# Side-chain replacements in a nanobody against an Smr domain

A lone tyrosine is the only aromatic residue in the site considered here, on an Smr domain-containing protein. It sits on a helix rich in acidic residues, beside a strand and a short loop.

Target sequence: MSRRSLKLDLHPIYNKGDKINEALYGAFDDAEQKKAKELEIICGKGTGQLKKRVLRFLNQKDIRQRYHRVKKDPKNFGRVFVYFKWK

Starting nanobody: QVQLQESGGGLVQAGGSLRLSCAASGTTYRFFNMGWYRQAPGKERELVASINIDENPKYADSVKGRFTISRDNAKNTVYLQMNSLKPEDTAVYYCAVGHFPVTATDDGYLYWGQGTQVTVSS

Here is the predicted structure of the unmutated complex.
């Protein structure tokens, strides 16, 4: 059975911190409910501040327990990939 | 777990009005995208209206000026006020919600309701 790949685009809310937090927590809840294999987080190409915020979120102790690994896209640095391992 | 419940459908005479509601449960986080789709027998499902978290709506051309979408973020609920109904509005109406485009699909909606029938008689 193939697992769903989810995509979260944070571009439209890059400067709205409370909405960014809600989107990130919601995306993790979605990934768990849908048993997604990966979550692609699109941060954009700006100053890197949104990407840094996303990486900080992913390093929280309670969040680190909810995914398997993180991969940054070296060719498109505006994206962060989160991989899940369910069972 | 996220669950959606539509209500407010039914039978109405042409020119009449209906108000659809869709309540989301199973999450405390607001959805960024909420919308209504409809599907008539033998037709493809189509977008009727959508509204983002900033309450900016979009409408299909066929319903502009007659339908109004709104949302209540405290109740995680989206509404569709349908005025000046026509027989061609007859369809099953589905609510849909999501956190931005979180799938490979173009619509970006992850959770869908079971549908509510709207029938407009001439």
């Amino acid at each position: 059975m193939s697992r769903r790949s989810l995509k979260l685009d944070l571009h439209p809310i890059y400067n709205k911190g409370d909405k960014i937090n809600e989107a990130l927590y919601g995306a993790f809840d979605d990934a768990e409910q849908k048993k997604a294999k990966e979550l692609e987080i699109i941060c954009g190409k700006g100053t890197g501040q949104l990407k840094k915020r996303v990486l900080r979120f992913l390093n929280q102790k309670d969040i680190r327990q909810r995914y398997h690994r993180v991969k940054k896209d070296p060719k498109n640095f505006g994206r962060v990939f989160v991989y899940f391992k369910w069972k | 777990q996220v669950q959606l419940q539509e209500s407010g459908g039914g039978l109405v005479q042409a020119g009449g009005s209906l108000r659809l509601s869709c309540a989301a449960s199973g999450t405390t986080y607001r959805f960024f995208n909420m919308g209504w789709y409809r599907q008539a027998p033998g037709k493809e499902r189509e977008l009727v209206a959508s509204i983002n978290i900033d309450e900016n709506p979009k409408y299909a051309d066929s319903v502009k000026g007659r339908f109004t979408i709104s949302r209540d973020n405290a109740k995680n609920t989206v509404y569709l006020q349908m005025n000046s109904l026509k027989p061609e509005d007859t369809a099953v109406y589905y609510c849909a919600v999501g956190h931005f485009p979180v799938t490979a699909t173009d619509d970006g909606y992850l959770y869908w309701g079971q549908g509510t029938q709207v029938t407009v008689s001439s």

Every statement about binding rests on a predicted interface, and the structures too were computed rather than measured. Residues are numbered sequentially along each chain, not by an antibody scheme.

Initially, the nanobody's first binding loop, CDR1, lay against target Glu22, Ala23 and Tyr25, while CDR2 reached target Lys19. CDR3 touched target Leu8 on the strand and the helix from Gly26 to Lys34. Each trial altered the parent, meaning the best nanobody so far.

## Trial 1: phenylalanine 100 to threonine and proline 101 to threonine

The double threonine variant was predicted to bind far more strongly than the starting design, and it became the parent. In CDR3, Phe100 had rested on target Leu8, which Pro101 only grazed. In a shifted pose, Thr100 packed against target Leu6, Lys7 and Ala27 and hydrogen-bonded to Asp30 through both side chain and backbone. Thr101 paired its backbone with that of target Lys7.

Unlike proline, threonine has a backbone NH to offer a strand, although neither replacement was tested alone. The nanobody's N-terminus also let go of target Gln33.

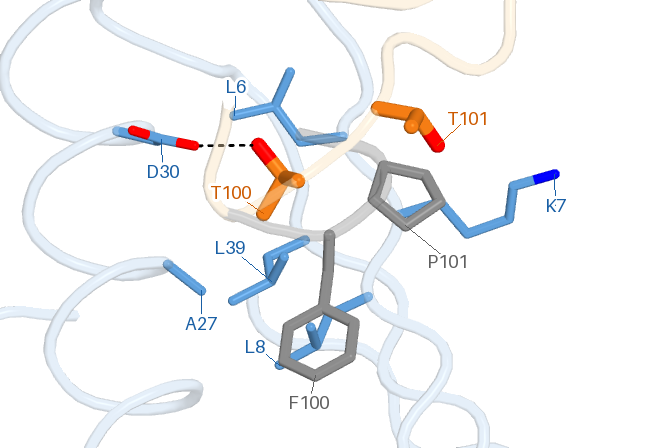
Phenylalanine 100 and proline 101 to threonine near target Leu6, Lys7 and Asp30, with the old binder laid onto the new pose, old side chains gray, new ones orange and target residues blue. The close-ups each come from a single predicted structure, whose polar contacts are dashed; the discussion ignores those that don't recur across predictions.

## Trial 2: leucine 110 to alanine

With alanine at 110, predicted affinity fell sharply. Leu110 in CDR3 had packed against target Leu6, Asp30 and Lys34. Alanine kept the helix contacts and added Gln33 but no longer reached Leu6, while binder Arg30, Phe32 and Asp54 each lost a packing contact. In this parent, shortening the side chain apparently loosened the wider interface.

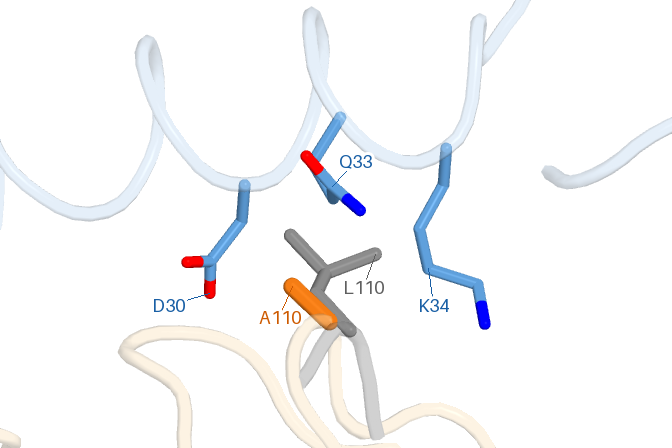
Leucine 110 to alanine near target Asp30, Gln33 and Lys34, with the old binder laid onto the new pose.

## Trial 3: arginine 30 to serine

Serine at 30 left computed binding about level, and the parent was kept. Arg30 in CDR1 had packed against target Glu22 and formed a salt bridge with it. Serine offered an ordinary hydrogen bond instead and retained the backbone one. The charge pair thus seemed dispensable, as those exposed to water often are.

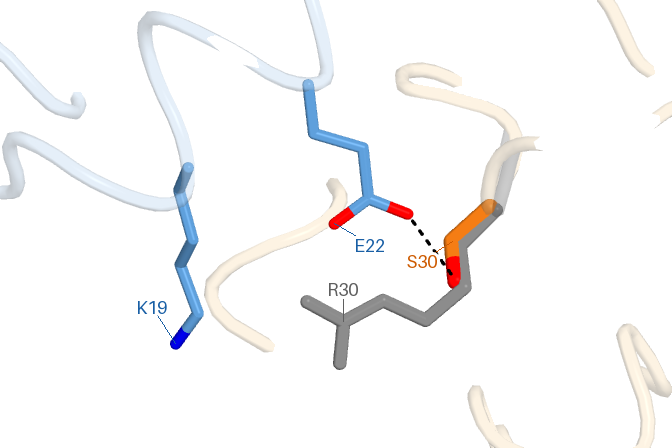
Arginine 30 to serine beside target Lys19 and Glu22.

## Trial 4: aspartate 54 to glutamine and histidine 99 to isoleucine

Next to the parent, this variant was predicted to bind far worse, and it could not be placed reliably on the target. Asp54 in CDR2 had formed salt bridges with target Lys16 and Lys19, while His99 in CDR3 lay against Gly26 and Asp30. Either the lost charge or a branched side chain crowding the helix could have been responsible.

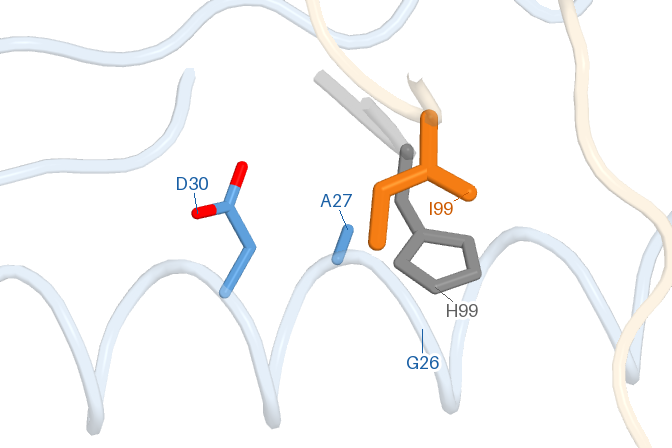
Histidine 99 to isoleucine beside target Gly26, Ala27 and Asp30.

## Trial 5: phenylalanine 32 to leucine

Against the parent, the Leu32 variant was weaker in prediction. The ring of Phe32 in CDR1 had spanned target Leu8, Ile13 and Ala23, whereas leucine reached only Ile13. This hydrophobic patch, formed by strand, loop and helix, evidently needed a broader side chain to cover it.

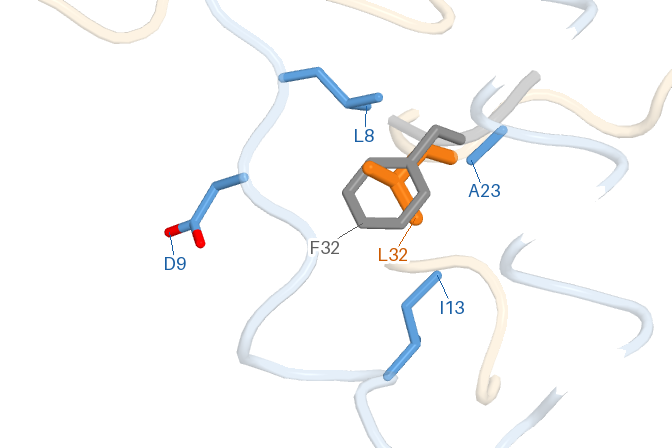
Phenylalanine 32 to leucine beside target Leu8, Ile13 and Ala23.

## Trial 6: tyrosine 111 to asparagine

The Asn111 variant underperformed the parent by a wide predicted margin and gave no dependable pose. Tyr111 in CDR3 had hydrogen-bonded to target Asp30 and packed against Gln33 and Lys34. Asparagine can also donate a hydrogen bond, but probably lacked the ring's reach and packing surface.

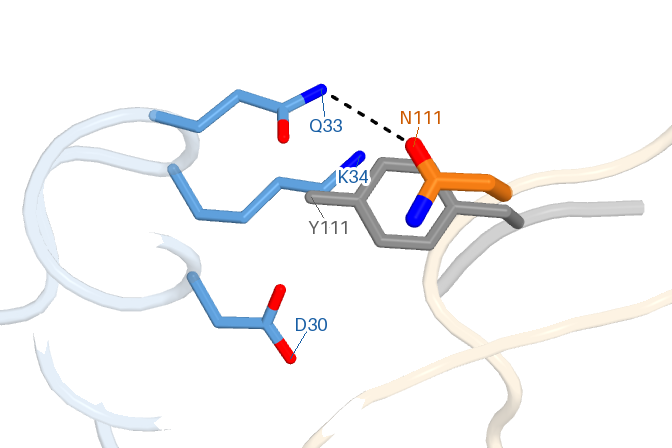
Tyrosine 111 to asparagine beside target Asp30, Gln33 and Lys34.

## Trial 7: valine 102 to glutamine and tyrosine 111 to glutamine

The double glutamine variant appeared, in the model, to bind less strongly than the parent. Val102 in CDR3 had only brushed target residues 4 to 6, but Tyr111 had gripped the helix. Neither glutamine made a lasting contact, and binder His99 and Thr100 lost their backbone hydrogen bonds to target Asp30. The missing ring was the likelier cause, though it was not isolated here.

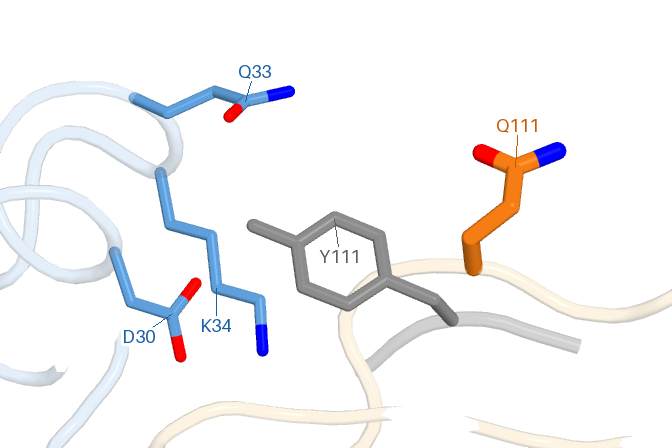
Tyrosine 111 to glutamine beside target Asp30, Gln33 and Lys34.

## Trial 8: threonine 100 to valine

When valine took position 100, expected affinity dropped. Valine has nearly the shape of threonine, with a methyl in place of the hydroxyl. It preserved the packing on target Leu6, Lys7 and Ala27 and the backbone bond to Asp30, but lost the side-chain bond to that aspartate. This close comparison suggested that the hydroxyl itself mattered.

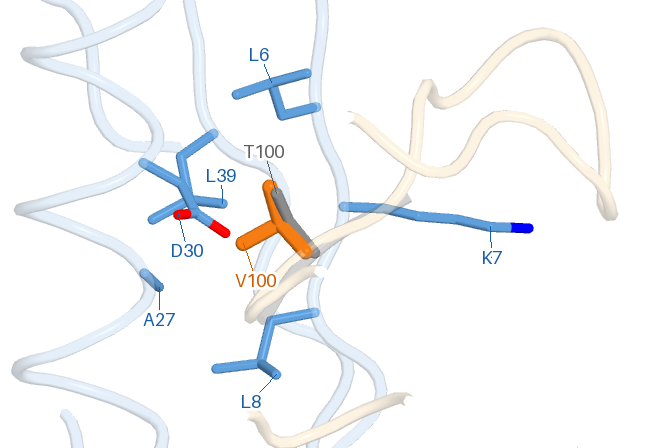
Threonine 100 to valine among target Leu6, Lys7, Ala27 and Asp30.

## Trial 9: phenylalanine 32 to tryptophan and threonine 100 to serine

Together these replacements sent computed binding far down, leaving no credible pose. Tryptophan may have been too bulky for the patch around target Leu8 and Ile13 that Phe32 had covered. Serine kept a hydroxyl but lacked the methyl that probably helped Thr100 pack near target Ala27. Their effects could not be separated.

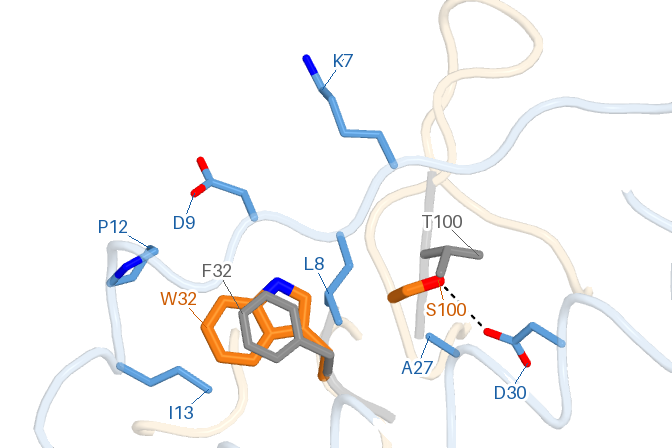
Phenylalanine 32 to tryptophan and threonine 100 to serine near target Leu8, Ile13, Ala27 and Asp30.

## Trial 10: tyrosine 29 to asparagine

Compared with the parent, the Asn29 variant was modelled as binding worse. Tyr29 in CDR1 had lain along the helix against target Glu22, Tyr25 and Asp29. Asparagine exchanged all this for a hydrogen bond to target Asp29, which apparently did not repay the lost packing.

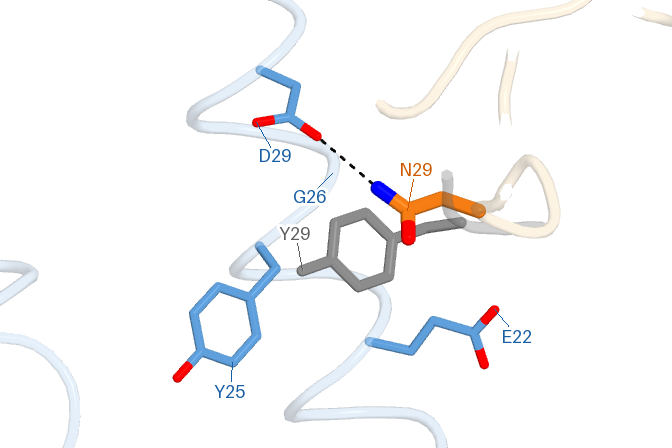
Tyrosine 29 to asparagine beside target Glu22, Tyr25 and Asp29.

## Trial 11: tyrosine 29 to histidine and histidine 99 to asparagine

This pair was predicted to be much weaker than the parent. Binder His29 packed on and hydrogen-bonded to target Asp29 but lost Glu22 and Tyr25. Asn99 kept the histidine's contacts and added hydrogen bonds to target Gly26 and Asp30. Lost packing at 29 would fit the preceding trial, although Asn99 may also have contributed.

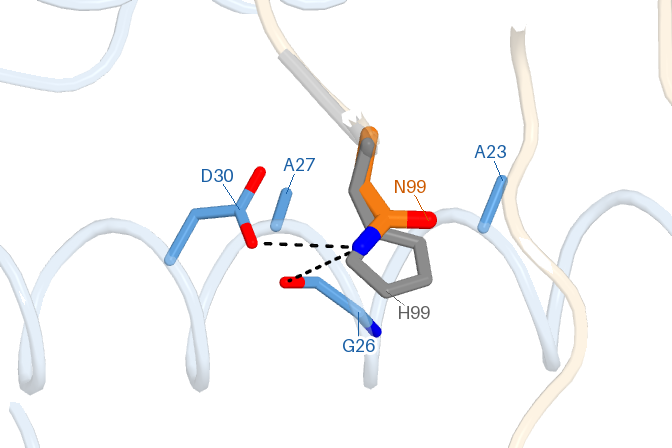
Histidine 99 to asparagine beside target Gly26, Ala27 and Asp30.

## Trial 12: threonine 101 to serine

The Ser101 variant fell short of the parent in predicted binding. Both residues made the same backbone hydrogen bond with target Lys7, so the contacts did not explain the difference. Threonine's branched side chain favors an extended backbone and may have steadied the pairing.

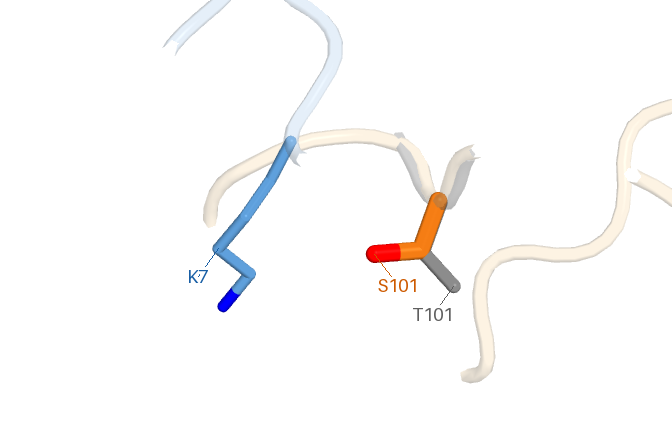
Threonine 101 to serine beside target Lys7.

## Trial 13: tyrosine 111 to arginine

The Arg111 variant was expected to bind far less strongly than the parent, and its pose was uncertain. Arginine could in principle have paired with target Asp30, as tyrosine's hydroxyl had. However, it lacked the ring that lay against Gln33 and Lys34, and the lysine may have repelled it.

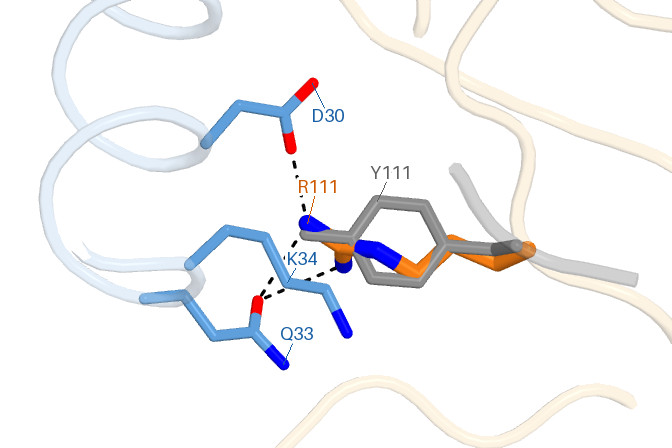
Tyrosine 111 to arginine beside target Asp30, Gln33 and Lys34.

## Trial 14: arginine 30 to isoleucine

With isoleucine at 30, predicted affinity climbed, and this variant became the parent. Isoleucine gave up the salt bridge to target Glu22 but kept the packing and the backbone hydrogen bond. No new contact explained the gain. A compact hydrophobic group may have settled against the glutamate's carbon chain more readily than flexible arginine.

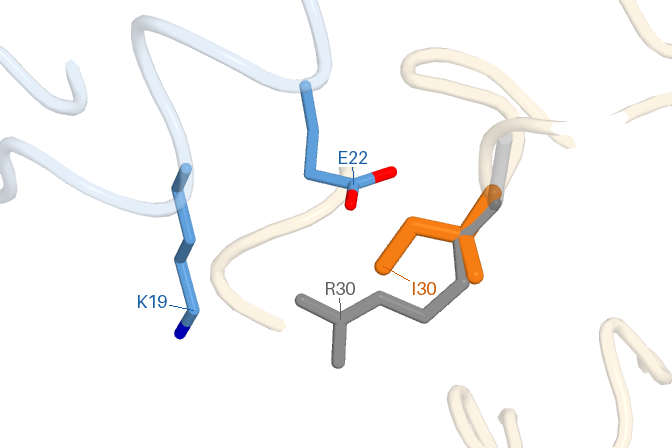
Arginine 30 to isoleucine beside target Lys19 and Glu22.

## Trial 15: tyrosine 29 to asparagine and threonine 103 to valine

These replacements brought modelled binding far below the new parent's. Asn29 again traded broad helix packing for a hydrogen bond to target Asp29. In CDR3, Val103 kept the backbone pairing with target Ser5 and packed more widely, but lost threonine's side-chain bonds to the backbone of Ser5 and Leu6. Asn29 had already been unfavorable alone, so valine's share remained uncertain.

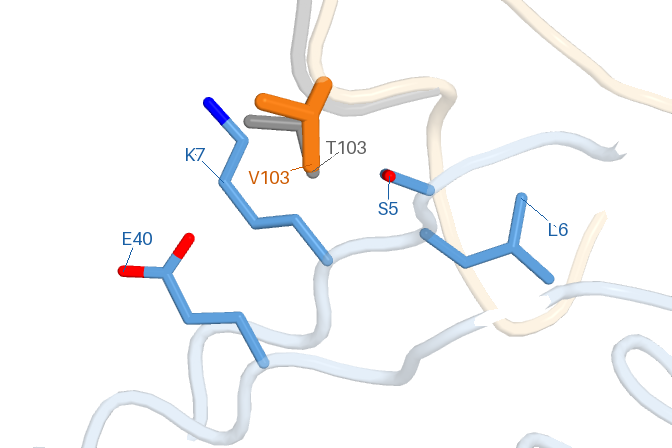
Threonine 103 to valine beside target Ser5, Leu6 and Lys7.

## Trial 16: glycine 98 to alanine and threonine 100 to glycine

Beside the parent, this variant was predicted to bind much worse. Residue 98 in CDR3 only skimmed target Asp30, before and after. Gly100 lost threonine's packing and its bonds to that aspartate, and binder Thr103 came away from target Ser5. Binder His99 and Thr101 gained hydrogen bonds, but these apparently could not offset the emptied position 100.

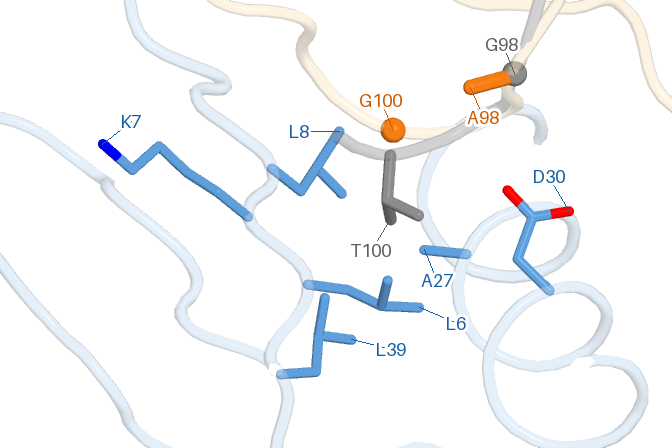
Glycine 98 to alanine and threonine 100 to glycine near target Leu6, Lys7, Ala27 and Asp30.

## Trial 17: glycine 98 to alanine and leucine 110 to alanine

The double alanine variant was computed to be stronger than the parent and took its place. Ala98 still made little contact, and Ala110 again exchanged target Leu6 for Gln33. Binder His99 gained hydrogen bonds to target Gly26 and Asp30, and Thr100 gained packing on Asp30, while Tyr29 and Ile53 lost some contacts.

Ala110 alone had been strongly unfavorable in trial 2. Ala98 may have stiffened the loop so that the smaller residue fitted, since the same His99 bonds appeared in trial 16. However, this parent also carried Ile30, so no single replacement could be credited.

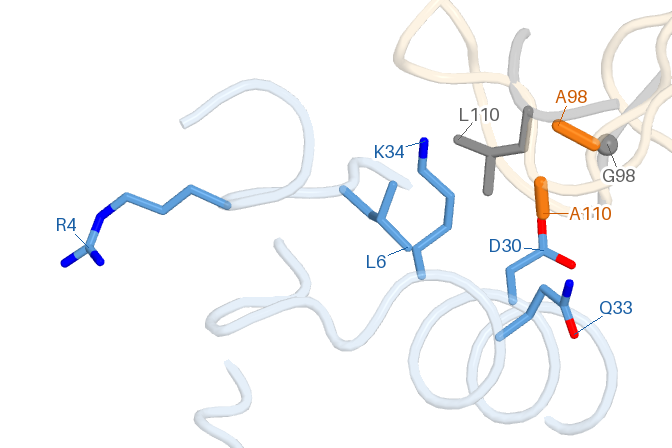
Glycine 98 and leucine 110 to alanine near target Leu6, Asp30, Gln33 and Lys34, with the old side chains shown alongside the new.

## Trial 18: isoleucine 30 to serine and tyrosine 109 to phenylalanine

This variant greatly underperformed the parent in prediction. Isoleucine and serine at 30 both only grazed target Glu22. Tyr109 in CDR3 had scarcely touched target Lys34, whereas Phe109 formed a backbone hydrogen bond to it, and binder Thr101 lost its packing on target Lys7. These small changes did not account for so large a fall.

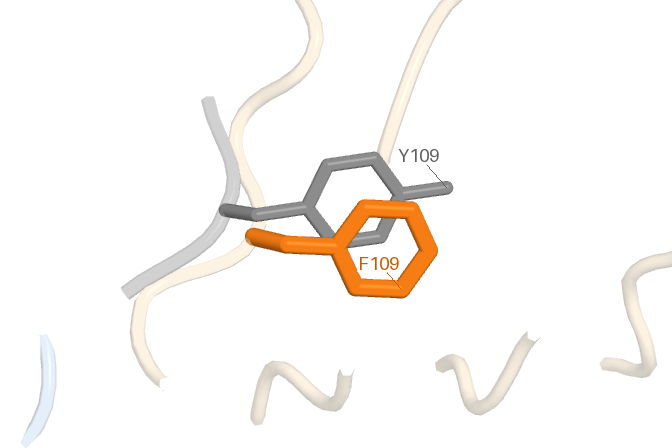
Tyrosine 109 to phenylalanine, with no target residue near enough to be drawn.

## The resulting design

The best design came from trial 17 and carried Ile30, Ala98, Thr100, Thr101 and Ala110. It was predicted to bind far better than the starting nanobody, with a confidently modelled interface.

Final sequence: QVQLQESGGGLVQAGGSLRLSCAASGTTYIFFNMGWYRQAPGKERELVASINIDENPKYADSVKGRFTISRDNAKNTVYLQMNSLKPEDTAVYYCAVAHTTVTATDDGYAYWGQGTQVTVSS

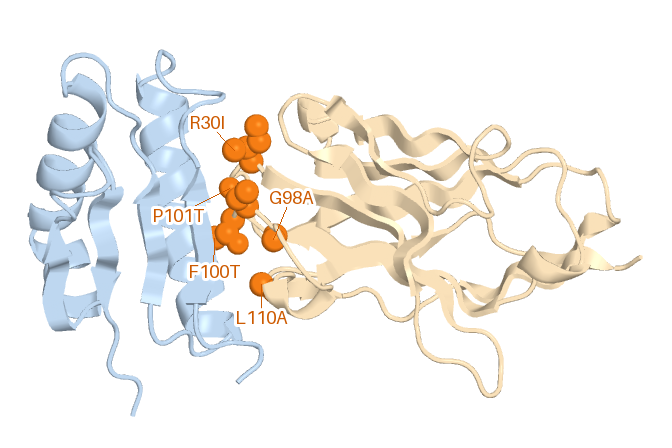
The final complex, with the target pale blue, the binder pale orange and the side chains that differ from the start as orange spheres.

## What the target wants from a binder

The predictions favored a CDR3 that engaged both the target's strand and its helix. Threonine at binder position 100 supplied compact packing and a hydroxyl for target Asp30, with His99 bonding alongside it. Threonine at 101 paired with the backbone of target Lys7 and suited the position better than serine.

Around this center, the predictions favored aromatic rings: Phe32 over target Leu8, Ile13 and Ala23, Tyr29 against target Glu22 and Tyr25, and Tyr111 against target Gln33. Binder position 30 did best with isoleucine and needed no positive charge. Alanine at 110 was favored only in the company of Ala98 and Ile30.

The changes to avoid, on these predictions, were shrinking those rings or exchanging them for polar side chains, removing the hydroxyl at 100, and counting on an extra hydrogen bond to make up for lost packing.